A binder for this site on a putative pre-16S rRNA nuclease from Gammaproteobacteria faced a problem of mixed chemistry. Aliphatic side chains and a tryptophan lay among polar and charged groups, so a helical partner had to cover nonpolar surface without stranding groups that needed water or a hydrogen bond.

Target sequence: MHPPLVIAFDFGLRQIGVAVGQGLTGTASPLETLRARDGAPDWSALKALVDTWRPGRLLVGLPLNMDDTESPMSARARKFAERLGRVTNTPVELVDERLSSREAADRSSRPRRDAGSHAAAAAVIAETWLAEQD

The starting minibinder had 93 residues: DKELKEIKKIFEKEAEKFEERVNSGEMNEDLVKYFYEKFLKIFIKLYKYMRNKKRKGKYTDKEEKEVEKLAEKMLEVQEEAEELFEELRRRRR

Predicted starting complex, target first:
């Protein structure tokens, strides 16, 4: 059995990236970037998105510190995921977003300036999770 | 609306090709994946059409029902492709 269709979210305080992932092919496509106000999107629009796609699972990226500890952004992502599950009545899983521990560029969080890059990051989240389902 | 009509036409054409290959026995795992990816891209187009219509506030009840029916058909065909893929994998052994 292969994993279901999934919708993945790259959580951010001002923008939330969205992608759709295909269980059959193990690939994902960026879908859009939603505006957010202090981490809160338009929840009715987000519910409508999920109702349209009818995913079997929702995925939210979890930006942990490189030492595996939680950051303030990790806590916000967890709160978003909790509300997401309640609003959509769909199972939600958290996906570790960390770069390799060795990375010179690392940090507990990193800014993204391109709106398209949030949806692309969501696609990476989906592909990461799908790869682990083999 | 012209855009919705075109999306529907493209989907129906691809769905017809898919079913013809299934019925003729000309389907394998790679072709199922190919069609599955095409259907997803068409569904993304429908989603963006719907989103833009809602943002502009020019979404009639008739258009909404038509979009819902089309989305449901797209999901059904995607499920058919998933089931066929798993069946073909089992038969290959």
């Amino acid at each position: 059995m292969h994993p279901p269709l999934v919708i993945a979210f790259d959580f951010g305080l001002r923008q939330i990236g969205v992608a759709v992932g295909q269980g059959l092919t193990g690939t994902a496509s960026p879908l859009e970037t939603l505006r957010a106000r202090d981490g809160a999107p338009d929840w009715s629009a987000l519910k409508a998105l999920v109702d349209t796609w009818r995913p079997g699972r929702l995925l939210v990226g979890l930006p942990l510190n490189m030492d595996d500890t939680e950051s303030p952004m990790s806590a916000r992502a967890r709160k978003f995921a909790e509300r997401l599950g309640r609003v959509t009545n769909t199972p939600v899983e958290l996906v570790d977003e960390r770069l390799s521990s060795r990375e010179a560029a690392d940090r507990s969080s990193r800014p993204r300036r391109d709106a398209g890059s949030h949806a692309a990051a969501a696609a990476v989240i989906a592909e990461t999770w799908l790869a682990e389902q083999d | 609306d012209k855009e919705l009509k075109e999306i529907k036409k493209i989907f129906e054409k691809e769905a017809e090709k898919f079913e013809e290959r299934v019925n003729s026995g000309e389907m394998n795992e790679d072709l199922v994946k190919y069609f599955y990816e095409k259907f997803l891209k068409i569904f993304i187009k429908l989603y963006k059409y719907m989103r833009n219509k809602k943002r502009k506030g020019k979404y009639t009840d008739k258009e909404e029902k038509e979009v819902e029916k089309l989305a449901e058909k797209m999901l059904e065909v995607q499920e058919e492709a998933e089931e066929l893929f798993e069946e073909l994998r089992r038969r290959r052994r």

Its second and third helices faced the target. All structures and binding changes described here were computational predictions, not observations. Each trial was compared with the best design so far, called the reference, and mutations always refer to the binder.

## Trial 1: E37D

E37, in helix 2, lay against target T25. Following E37D, predicted binding was essentially unaltered. The shorter aspartate left T25 and only grazed target Q22, suggesting that the original contact contributed little. The mutation was not kept.

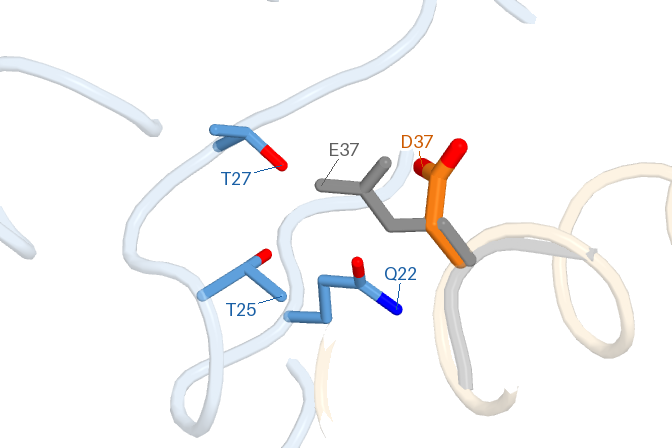
E37D near target Q22, T25 and T27, with the old side chain gray, the new one orange and target residues blue. Only one of the repeated predictions is pictured each time, with dashes for its possible hydrogen bonds; the text follows the consensus of the predictions, so the two can differ.

## Trial 2: R51W

R51, in helix 2, formed a salt bridge with target E32. With R51W, the modelled association seemed to deteriorate. Tryptophan hydrogen-bonded to E32 but could not pair with its charge, and binder R55 also lost its salt bridge to E32. A bulky ring may have suited this polar spot poorly, and R51 stayed.

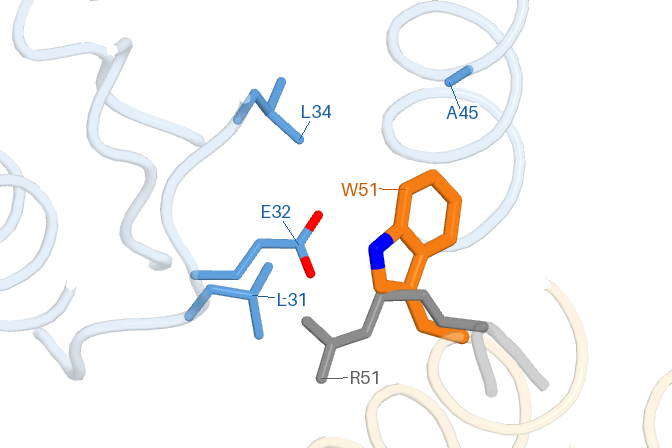
R51W beside target L31, E32 and L34.

## Trial 3: Y47L

Y47, in helix 2, touched target L31, E32, L49, T52 and W53 and hydrogen-bonded to E32. When Y47L was introduced, predicted binding was greatly weakened. The complex could not be modelled reliably, so the cause remained uncertain, although leucine lacked both the ring and the hydroxyl. Tyrosine was retained.

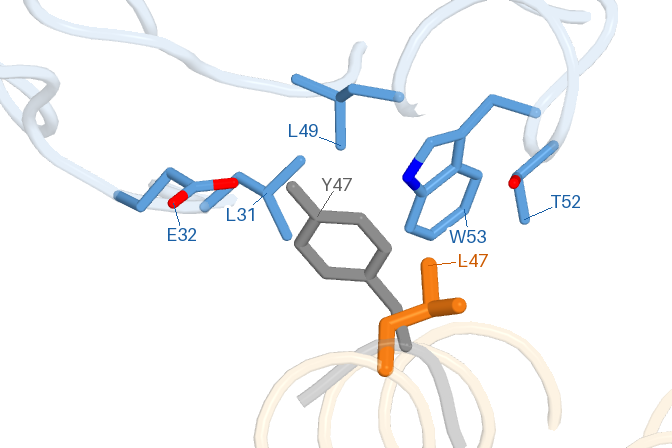
Y47L among target L31, E32, L49, T52 and W53.

## Trial 4: Y47T

The same tyrosine, spanning target L31 to W53, was next replaced with threonine. Following Y47T, computed binding was about the same. Threonine touched L31 and hydrogen-bonded to W53, while binder M50 lost target T52 and binder R55 lost its salt bridge. Since threonine was tolerated and leucine was not, a hydroxyl may have mattered more than size. Y47 remained in the reference.

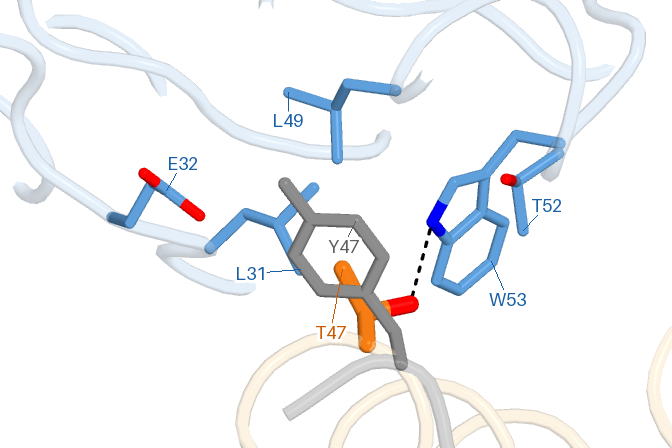
Y47T with target L31, E32, L49, T52 and W53.

## Trial 5: E37M

E37, resting on target T25, was exchanged for uncharged methionine. With E37M, the predicted association seemed to hold. Methionine kept the T25 contact, so the charge appeared dispensable. The reference was unchanged.

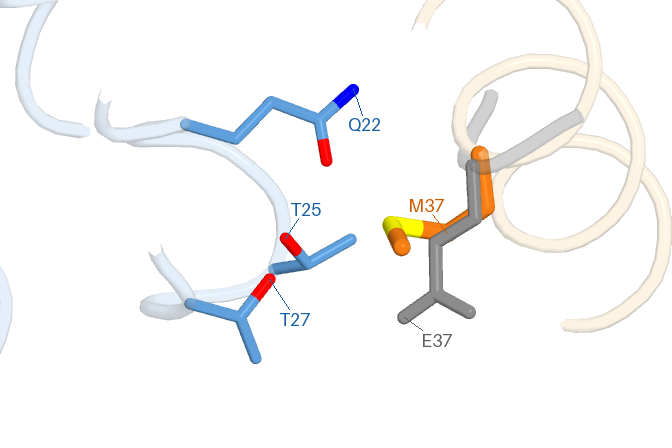
E37M near target Q22, T25 and T27.

## Trial 6: K33Q + Y36W + L40A + K48V

In helix 2, K33 touched target T25, Y36 met target Q22 and L24, L40 met target V20, Q22 and W53, and K48 grazed target L31. When all four mutations were introduced, predicted binding was greatly weakened. No trustworthy arrangement of the complex emerged. Tryptophan might have crowded the interface, or alanine left a cavity, but no single mutation could be blamed. All were discarded.

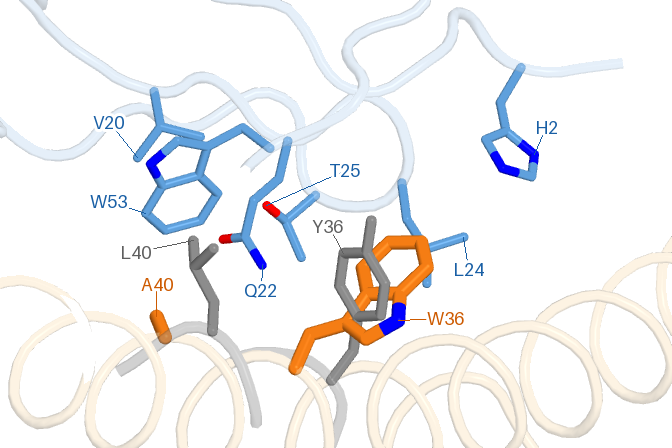
Y36W and L40A laid onto the earlier design's pose, near target V20, Q22, L24 and W53.

## Trial 7: E86Y

E86, in helix 3, touched and hydrogen-bonded to target H2. Following E86Y, modelled binding was essentially unaltered. Tyrosine kept the contact without the hydrogen bond, and binder K33 gained target L24. The bond therefore seemed replaceable, but the mutation was not adopted.

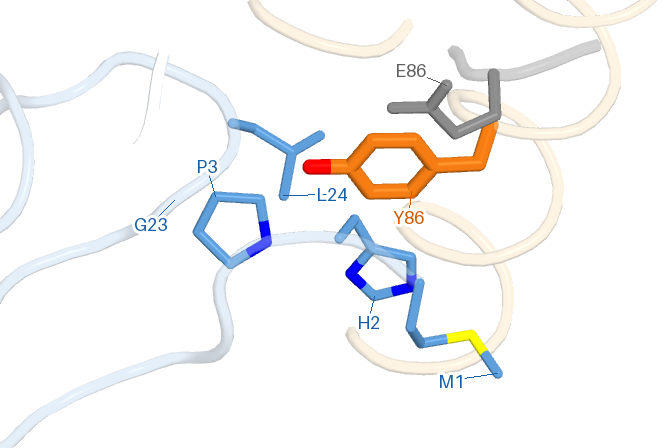
E86Y beside target M1, H2 and P3.

## Trial 8: L40V

L40, in helix 2, lay against target V20, Q22 and W53. With L40V, the predicted association seemed to improve. Valine retained only Q22, while binder E37 and M50 lost their contacts with target T25 and T52. Lost contacts did not explain a gain, though a smaller side chain may have let the helix settle more comfortably. This variant became the reference.

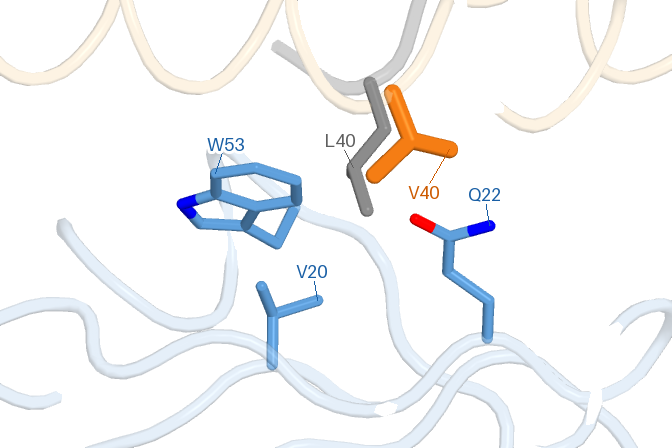
L40V facing target V20, Q22 and W53.

## Trial 9: F85L

F85, in helix 3, touched target H2 and L24. When F85L was introduced, computed binding was weakened. Leucine kept L24, but both it and binder E86 lost H2. New contacts from binder Y36 and E82 to target P4, and from E82 to L24, evidently did not compensate. The broad ring probably fitted these target loops better, and it was retained.

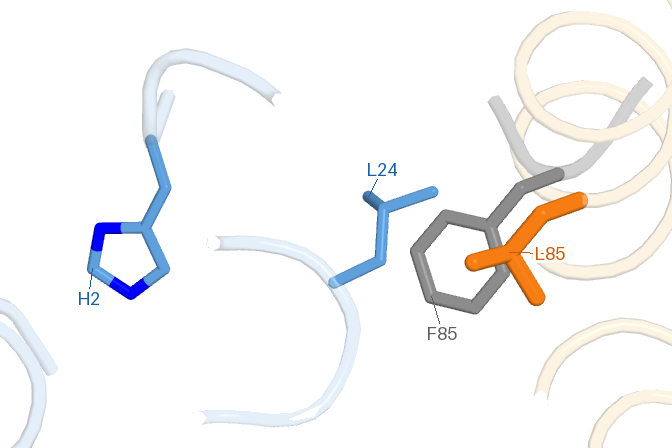
F85L beside target H2 and L24.

## Trial 10: R51N

R51 now hydrogen-bonded to the backbone of target L31 as well as pairing with target E32. Following R51N, predicted binding was about the same. Asparagine scarcely reached E32, and binder E82 gained target L24. The salt bridge thus seemed dispensable, which made bulk a likelier explanation than lost charge for the tryptophan result. R51 stayed.

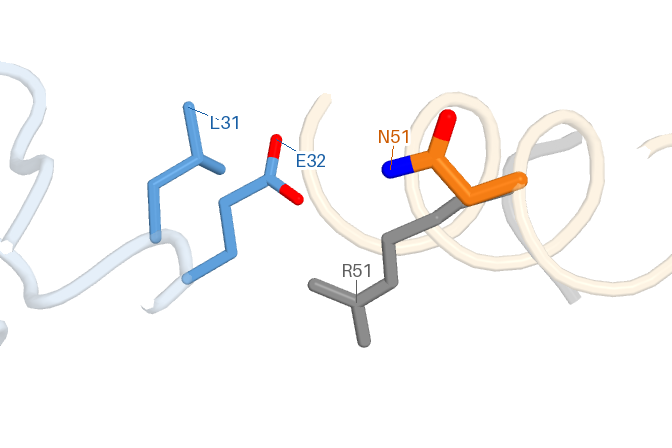
R51N near target L31 and E32.

## Trial 11: L75H

L75, in helix 3, rested against target R54. With L75H, the modelled association seemed to improve. Histidine kept R54, reached target W53 and hydrogen-bonded to the backbone of target T52, although binder R51 loosened its contacts with target L31 and E32. A polar ring plausibly suited the end of this target helix, where backbone carbonyls often lack partners. L75H joined L40V in the reference.

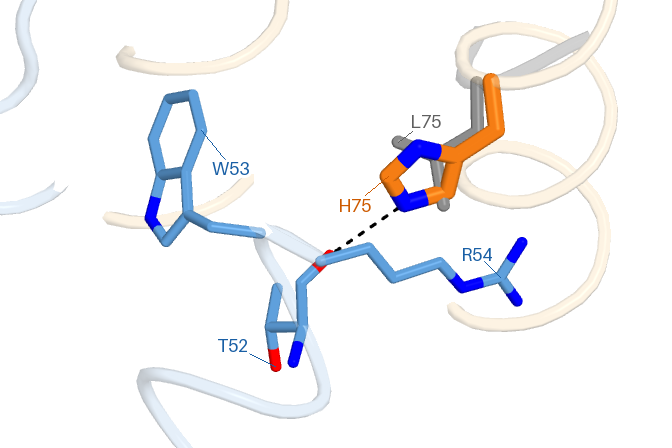
L75H with target T52, W53 and R54.

## Trial 12: K33H

K33, in helix 2, lay against target T25. When K33H was introduced, predicted binding was weakened. Histidine still touched T25, so the contacts offered no explanation. Lysine was kept.

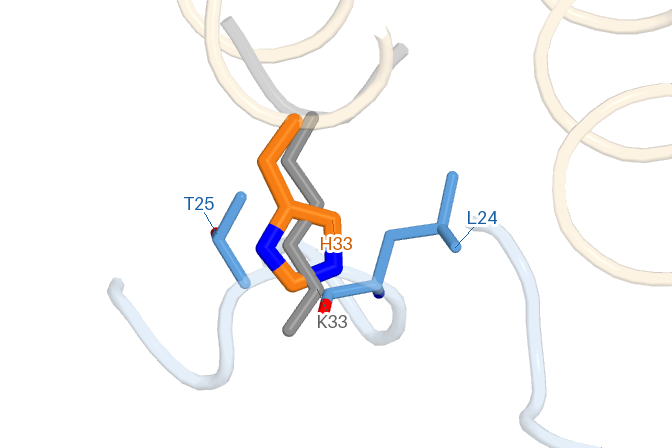
K33H beside target L24 and T25.

## Trial 13: M50Q

M50, in helix 2, only brushed target T52. Following M50Q, computed binding was reduced. Glutamine made similarly faint contact, and binder R51 regained close contact with target E32. Neither accounted for the loss, though a nonpolar side chain may have been preferable here. Methionine stayed.

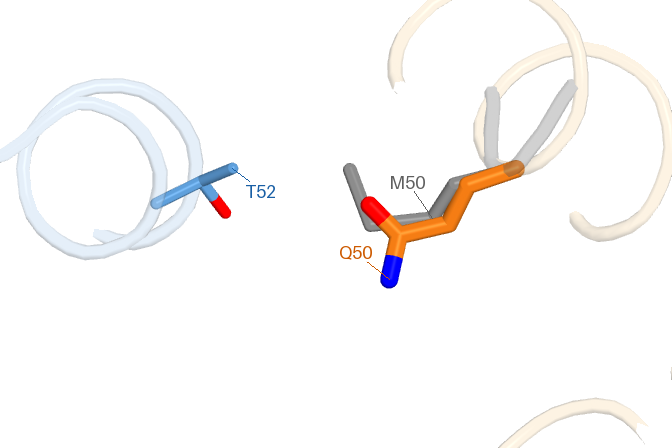
M50Q near target T52.

## Trial 14: E37D + F43L + I44M + E72D

In helix 2, E37 grazed target Q22 and T25, F43 touched target T52 and W53, and I44 touched target V20, L31 and W53. In helix 3, E72 formed a salt bridge with target R54. With these mutations together, the predicted association seemed to improve.

D37 hydrogen-bonded to Q22, L43 kept W53, M44 kept L31 and W53, and D72 preserved the salt bridge. Binder Y36 and Y47 gained contact with Q22 and T52, respectively. Repacking around W53 may have helped, but no mutation could be credited alone, and E37D had been neutral in the starting design. All four entered the reference.

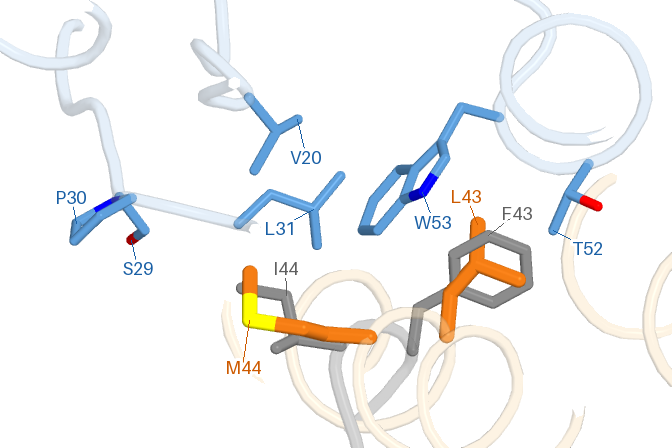
I44M and F43L near target V20, L31, T52 and W53.

## Trial 15: R89H

R89, in helix 3, made glancing contact with target M1 and H2. When R89H was introduced, modelled binding was left essentially unchanged. Histidine had no persistent contact with the target, consistent with a peripheral position. The mutation was not kept.

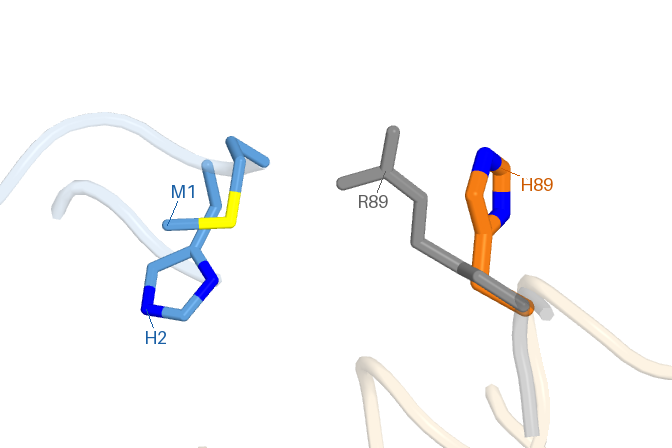
R89H near target M1 and H2.

## Trial 16: K33L

K33, still touching target T25, was replaced with leucine. Following K33L, predicted binding was about the same. Leucine contacted both T25 and target L24. Its tolerance suggested that histidine had suffered from its ring shape or polarity rather than the loss of lysine's charge. K33 remained.

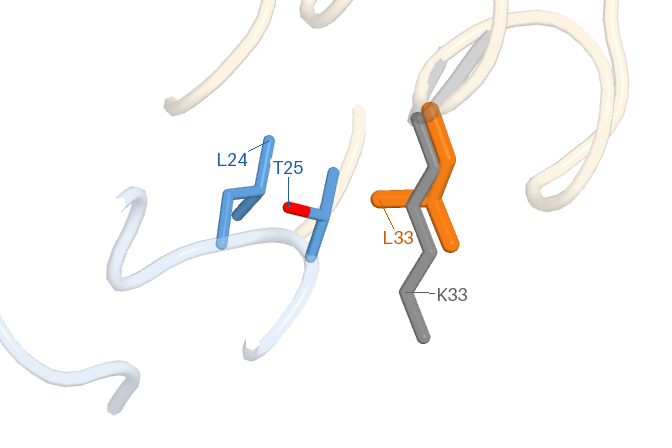
K33L beside target L24 and T25.

## Trial 17: L43I

L43, in helix 2, lay against target W53. With L43I, the computed association seemed to deteriorate. Isoleucine kept W53, but binder Y36 lost target Q22 while binder M50 gained target A48. Branching nearer the backbone may have shifted the helix unfavorably. Leucine was retained.

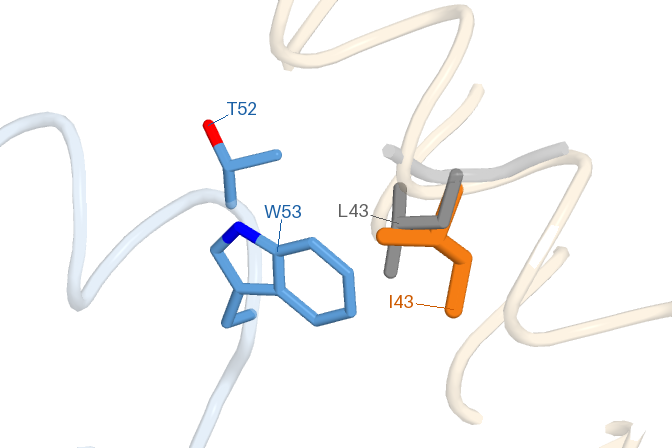
L43I near target T52 and W53.

## The final design

The best design came from trial 14 and carried E37D + L40V + F43L + I44M + E72D + L75H. It was predicted to bind far better than the starting design, with a confidently modelled interface.

Final sequence: DKELKEIKKIFEKEAEKFEERVNSGEMNEDLVKYFYDKFVKILMKLYKYMRNKKRKGKYTDKEEKEVEKLADKMHEVQEEAEELFEELRRRRR

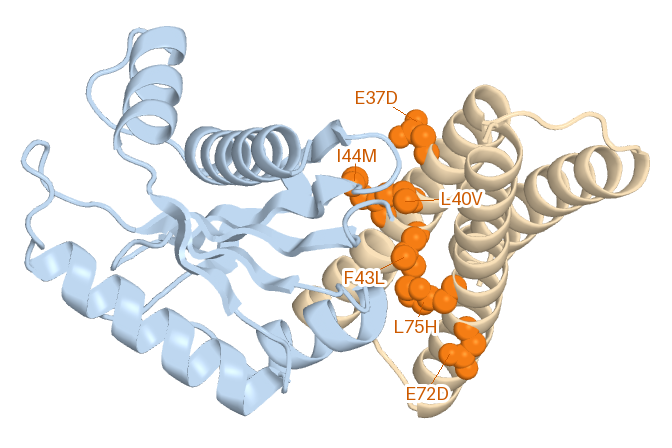
The final complex, with the target pale blue, the binder pale orange and side chains that differ from the start as orange spheres.

## What the predictions favored

The interface centered on target W53 and nearby L31, covered by binder helix 2. The predictions favored compact valine at binder position 40, leucine over isoleucine at 43, and a hydroxyl-bearing tyrosine or threonine at 47. Methionine at 44 and aspartate at 37, which bonded to target Q22, were supported only as part of a combination.

In helix 3, the predictions favored histidine at 75, bonded to the backbone of target T52, and phenylalanine at 85 against target L24. An acidic side chain at 72 paired with target R54, though its necessity was untested. Binder positions 37, 86 and 89 tolerated the replacements tried, and position 51 could give up its salt bridge.

The predictions argued most strongly against leucine at 47 and the combination K33Q + Y36W + L40A + K48V. They also disfavored histidine at 33, glutamine at 50, tryptophan at 51 and leucine at 85. Overall, they favored well-fitted nonpolar side chains around W53, with hydrogen-bonding groups placed to meet the polar atoms beside it.